The target is N-(5'-phosphoribosyl)anthranilate isomerase from Bacillus licheniformis.

Target sequence: MKKPSLKYCGIHSLEDLKVTARSKADYLGFIFAESKRSVDPADVKRWCGETDTPGKKLVGVFVNENMSRMAEIVKDAGLDVIQLHGDETAADIKRLKSMTDCEIWKALPHGNDTVQSMASFAPYIDGYVIDSSVKGMRGGTGVSFSWDSVPLYIDAAQREGKRLFIAGGVNPDTIADLLKRRPPGIDLASGIEERGRKSEKLISLLEERMFEHVFISE

Starting minibinder sequence: MPDLTPEELRERRRREGKRILRTLFLAVRSGKTPEGQPFSLSPEARRAAIAALMDAYEFLEAN

All structures and effects on binding described here are computed predictions, not laboratory measurements.

## Trial 1: F25Y/K32V/R47Y

The binder mutant F25Y/K32V/R47Y is predicted to be affinity-reducing. In the starting binder, Phe25 on helix 1 lies against target Glu208, Phe211, Glu212 and Ile216, Arg47 on helix 2 meets target Ser204, and Lys32 in the loop has no lasting partner. The mutant cannot be placed reliably, so its contacts do not reveal which mutation is responsible. The starting design remains the parent sequence.

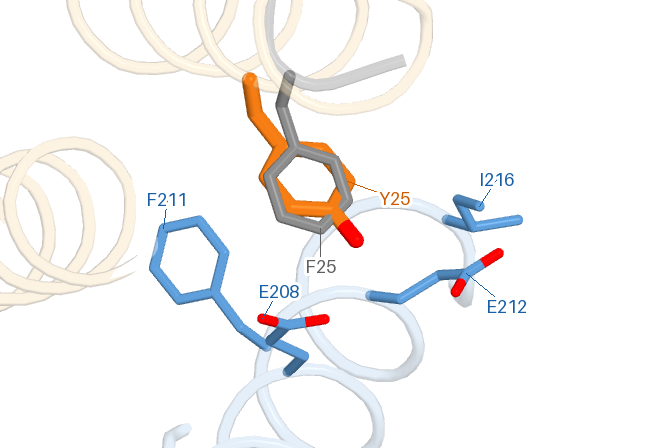
F25Y beside target Glu208, Phe211, Glu212 and Ile216, with the old side chain gray, the new one orange and target residues blue. Each close-up shows one of several predicted models, with close polar atoms joined by dashes; the discussion ignores those that don't recur across predictions.

## Trial 2: R22V

The R22V variant is a keeper, predicted to bind the target better. Both side chains rest on target Ile216, but valine plausibly suits this hydrophobic neighbor better than a long, charged arginine. On helix 2, binder Glu58 also gains a salt bridge to target Lys3. Val22 enters the parent sequence.

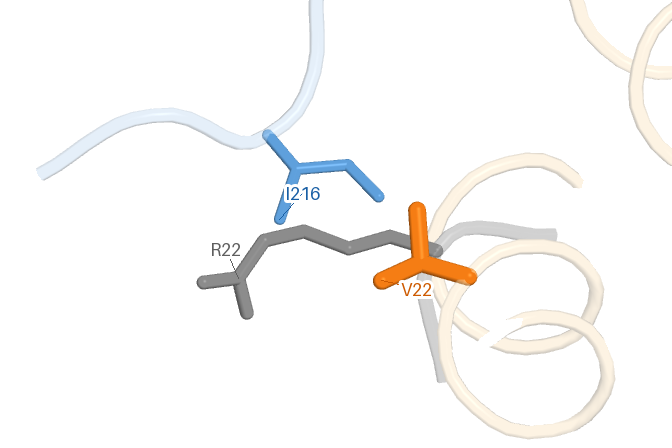
R22V beside target Ile216.

## Trial 3: M54R

Once M54R is introduced, the design is predicted to become a far weaker binder. Met54 on helix 2 nestles among target Lys24, Glu207 and Phe211, whereas the arginine variant finds no dependable binding position. The site probably favors a nonpolar chain against the aromatic ring, and a positive charge may be repelled by Lys24. Met54 stays.

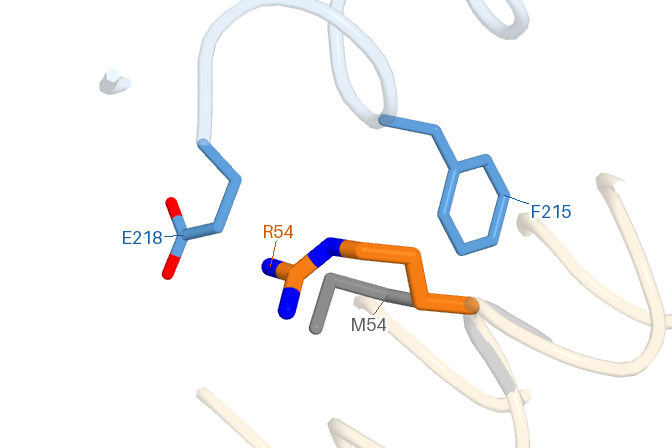
M54R with target Phe215 and Glu218, the parent binder overlaid on the new pose.

## Trial 4: R29A

The computed effect of R29A on binding is negative. Arg29 on helix 1 forms a salt bridge with target Glu212, while the short, uncharged alanine holds no consistent contact. Binder Phe25 gains packing against Glu212 and binder Arg47 pairs with target Glu200, but these apparently fail to repay the loss. The mutation is discarded.

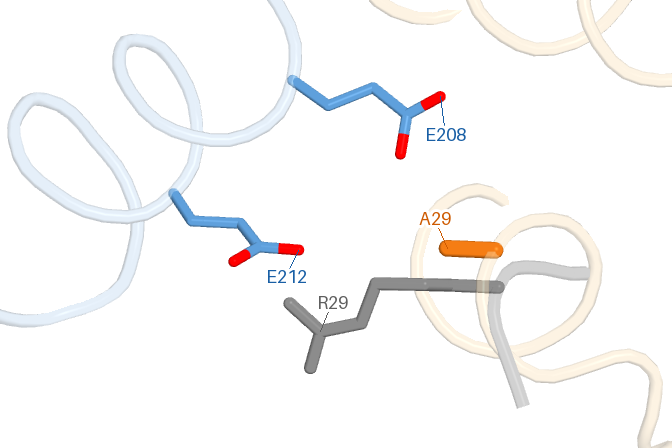
R29A beside target Glu208 and Glu212.

## Trial 5: V22R/R29A/R47E

The V22R/R29A/R47E variant is expected to leave this binder far less able to bind the target. The parent's Val22, Arg29 and Arg47 engage target Ile216, Glu212 and Ser204, respectively; the mutant has no well-defined placement. Arg22 and Ala29 have each fared worse already, and Glu47 may add repulsion from nearby target Glu200, though its share cannot be separated. The parent sequence stands.

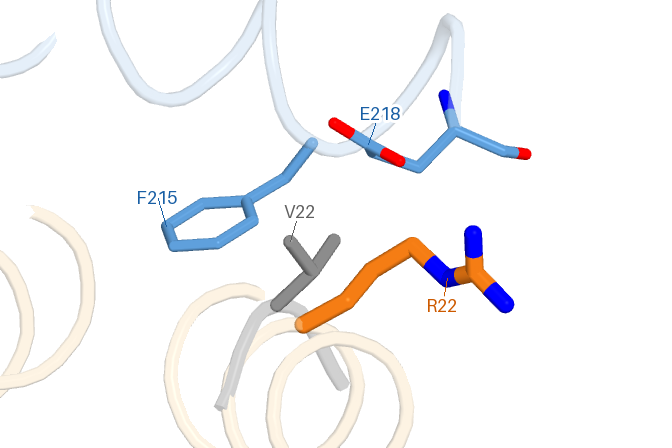
V22R with target Phe215 and Glu218, the parent binder overlaid on the new pose.

## Trial 6: V22R/R47P/M54R

As far as predicted binding goes, V22R/R47P/M54R is highly detrimental. It replaces the binder's contacts with target Ile216, Ser204 and the patch around Phe211, and no trustworthy arrangement emerges. M54R alone causes a large loss, so any further harm from proline, which tends to disrupt helices, cannot be judged. None of the mutations is kept.

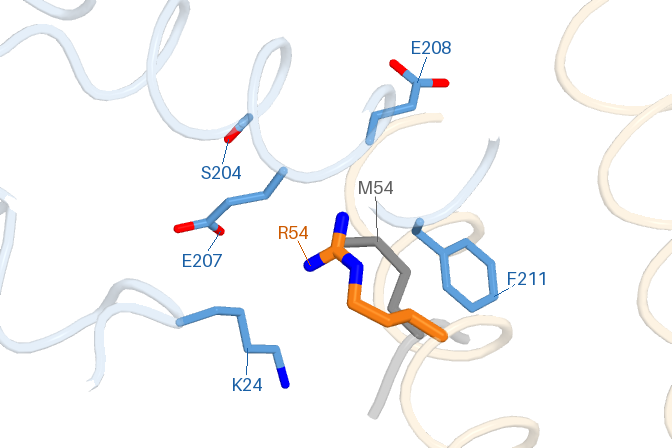
M54R among target Lys24, Ser204, Glu207, Glu208 and Phe211.

## Trial 7: E58W

The E58W mutant is classified by the prediction as affinity-reducing. Glu58 on helix 2 lies against target Lys3 and Phe215 and forms salt bridges with target Lys3 and Lys24. Tryptophan preserves the packing but forfeits the bridges. Elsewhere, binder Met54 loses target Glu207, while binder Arg47 reaches target Glu200. Charge seems to matter more than aromatic surface beside these lysines, and Glu58 is retained.

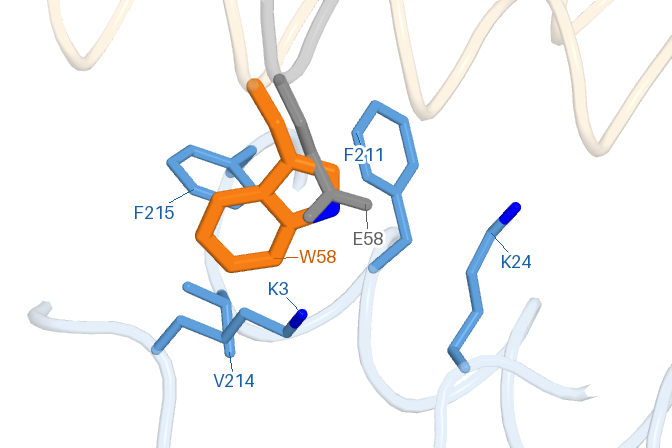
E58W among target Lys3, Lys24, Phe211, Val214 and Phe215.

## Trial 8: F25E/M54Q

The F25E/M54Q variant is one to drop, modelled as binding the target far worse. In the parent sequence, Phe25 and Met54 converge on target Phe211 from different helices, and Phe25 also covers target Ile216. With polar replacements, the binder's location becomes uncertain. Loss of hydrophobic packing is a likely cause, although neither mutation is tested alone.

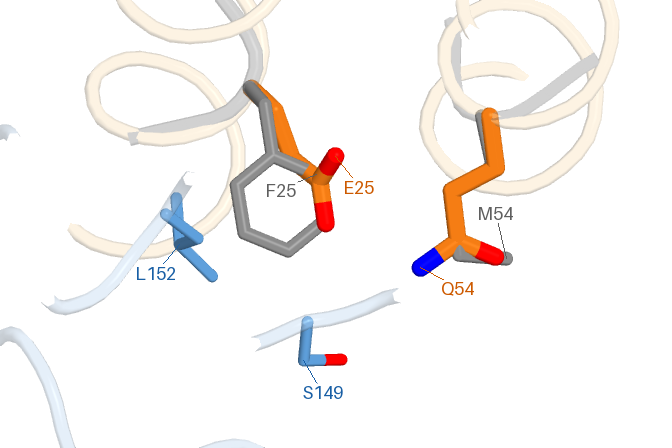
M54Q and F25E with target Ser149 and Leu152, the parent binder overlaid on the new pose.

## Trial 9: E8Q/R29A

With E8Q/R29A introduced, the binder's predicted grip becomes weaker. Binder position 8 has no persistent target contact as either glutamate or glutamine. Ala29 gives up the salt bridge to target Glu212 and only grazes target Glu208. Packing also shifts: binder Phe25 and Leu26 gain target Glu212 and Ile216, respectively, while binder Ile50 and Glu58 lose packing against target Glu208 and Lys3. The resemblance to trial 4 points to the missing charge at position 29. Both mutations are set aside.

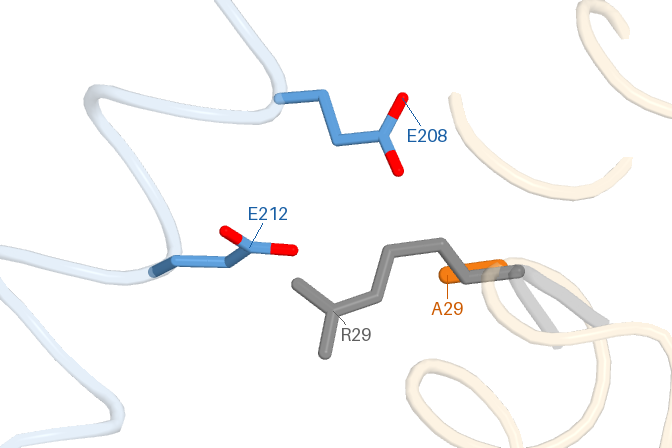
R29A near target Glu208 and Glu212.

## Trial 10: Y57M

The modelled effect of Y57M on binding is negative. Tyr57 on helix 2 leans on target Phe211 and Phe215, and methionine reaches both as well. Binder Arg47 gains a salt bridge to target Glu200, and binder Met54 replaces Ile50 against target Glu208. These contacts do not clearly explain the loss; perhaps a rigid ring fits the phenylalanines better than a flexible chain. Tyr57 stays.

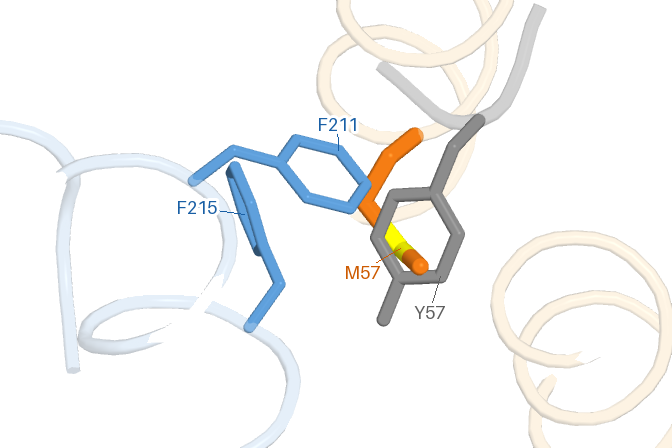
Y57M beside target Phe211 and Phe215.

## Trial 11: F25Y/R47A/M54K

The F25Y/R47A/M54K variant is predicted to leave the binder much less able to bind the target. The parent's packing on target Ile216, Ser204 and the Phe211 patch gives way to an unreliable placement. Lys54 is a reasonable suspect, since it puts a positive charge where arginine alone does badly, but the other mutations may contribute. The parent sequence is unchanged.

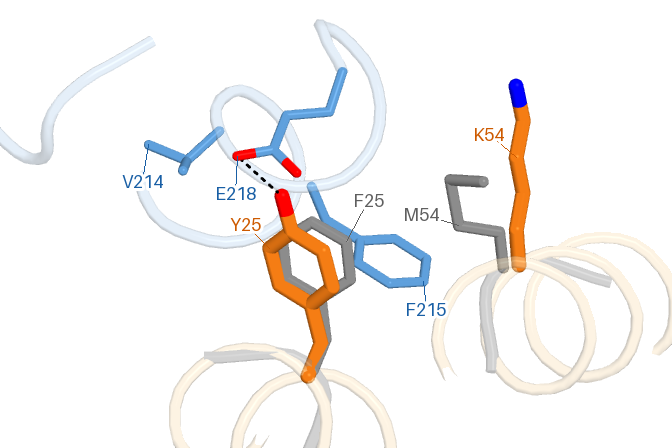
F25Y and M54K with target Val214, Phe215 and Glu218, the parent binder overlaid on the new pose.

## Trial 12: F25Y/L53V

As far as binding the target goes, F25Y/L53V is computed to be slightly beneficial. Tyr25 keeps the ring's contacts with target Phe211 and Ile216 and adds packing and a hydrogen bond with target Glu212. Binder position 53 makes no regular target contact before or after. The new hydroxyl offers a plausible explanation, though an indirect effect of Val53 is possible. The result also suggests that Tyr25 alone does not account for trials 1 and 11. Both mutations join the parent sequence.

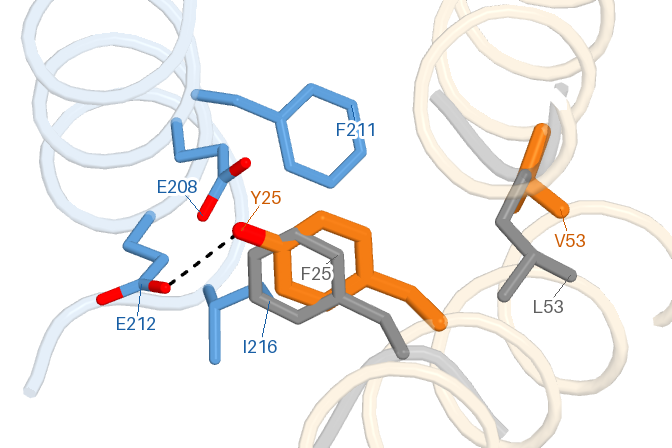
F25Y and L53V with target Glu208, Phe211, Glu212 and Ile216.

## Trial 13: E58P

For the E58P mutant, the predicted classification is strongly affinity-reducing. Binder Glu58 bridges target Lys3 and Lys24 and touches target Phe215; with proline, no convincing complex forms. Tryptophan also removes the charge at a smaller cost, so proline probably does additional harm by distorting helix 2. Glu58 is kept.

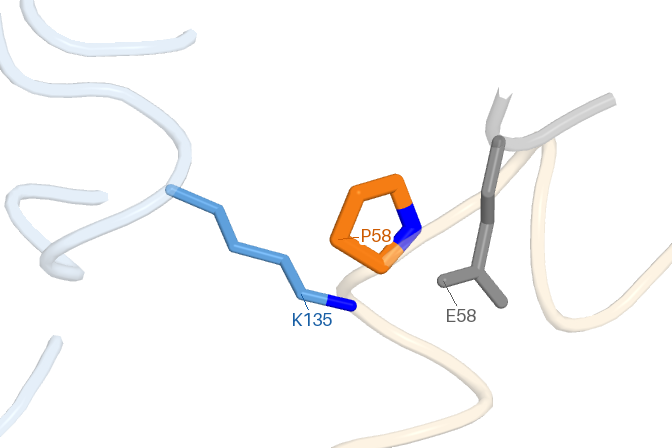
E58P with target Lys135, the parent binder overlaid on the new pose.

## Trial 14: L26W/R29K/R47Y

The L26W/R29K/R47Y variant is one to keep, expected to bind the target better. Where Leu26 only brushes target Ile216, the larger Trp26 lies against both Ile216 and Glu212. Lys29 loses arginine's packing on target Glu212 but keeps that salt bridge and adds one to target Glu208. Tyr47 retains the contact with target Ser204 and extends to Glu200. Binder Tyr57 also gains a hydrogen bond to the backbone of target Phe215.

Broader packing and fuller charge pairing may both help, but no single mutation can be credited, and all three enter the parent sequence. With Tyr25 and Tyr47 now accepted, suspicion for trial 1 falls on K32V, although the surrounding sequence differs.

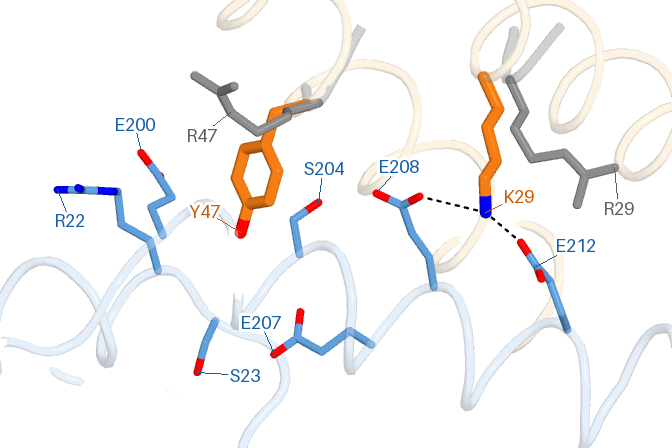
R47Y and R29K with target Arg22, Ser23, Glu200, Ser204, Glu207, Glu208 and Glu212.

## Trial 15: W26R

Once W26R is introduced, predicted binding is neither appreciably tighter nor weaker. Trp26 covers target Glu212 and Ile216, whereas arginine merely skims Ile216. Losing this packing costs little, which suggests that tryptophan is not essential to the preceding gain. The parent sequence keeps Trp26.

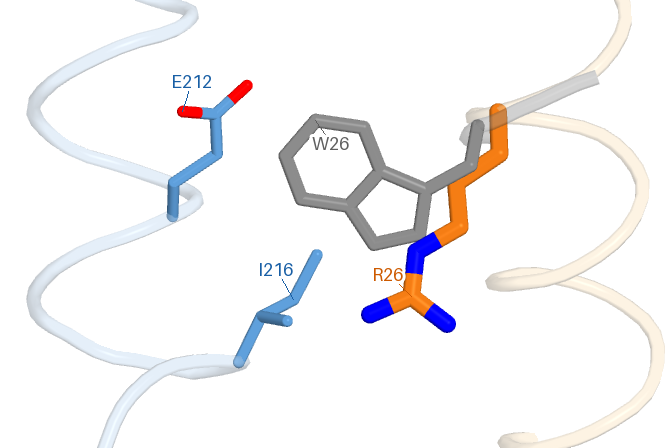
W26R beside target Glu212 and Ile216.

## What the target favors

The best design comes from trial 14 and carries R22V/F25Y/L26W/R29K/R47Y/L53V. It is predicted to bind far better than the starting design, with moderate confidence in its modelled interface.

Final sequence: MPDLTPEELRERRRREGKRILVTLYWAVKSGKTPEGQPFSLSPEARYAAIAAVMDAYEFLEAN

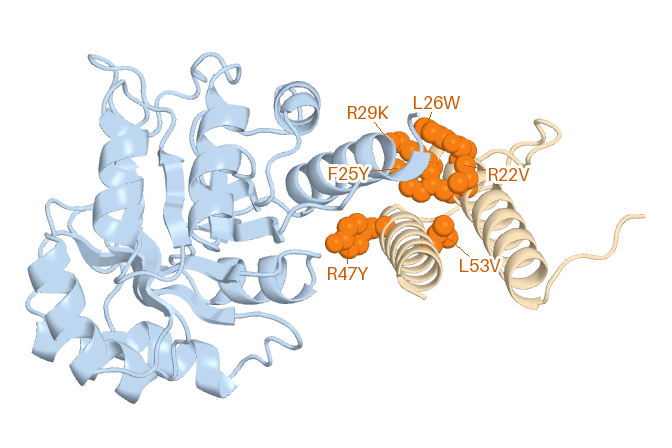
The final complex, with the target pale blue, the binder pale orange and side chains that differ from the start as orange spheres.

The predictions favor a hydrophobic center over target Phe211, Phe215 and Ile216. On the binder, this means a small nonpolar residue such as valine at 22, aromatic rings at 25 and 57, and methionine at 54. Tyrosine at the aromatic positions also supplies hydrogen bonds.

Around this center, they favor complementary charges: a positive side chain at binder position 29 for target Glu208 and Glu212, and glutamate at 58 for target Lys3 and Lys24. Binder position 47 accommodates arginine or tyrosine, and 26 tolerates tryptophan or arginine. Binder Ile50, Asp55 and Glu61 contact target Glu208, Lys24 and Phe215, respectively, but remain untested.

The changes to avoid in the binder, on these predictions, are a positive charge at 54, polar replacements at 25 and 54 together, a return to arginine at 22, loss of the ring at 57, loss of charge at 29 or 58, and proline within helix 2.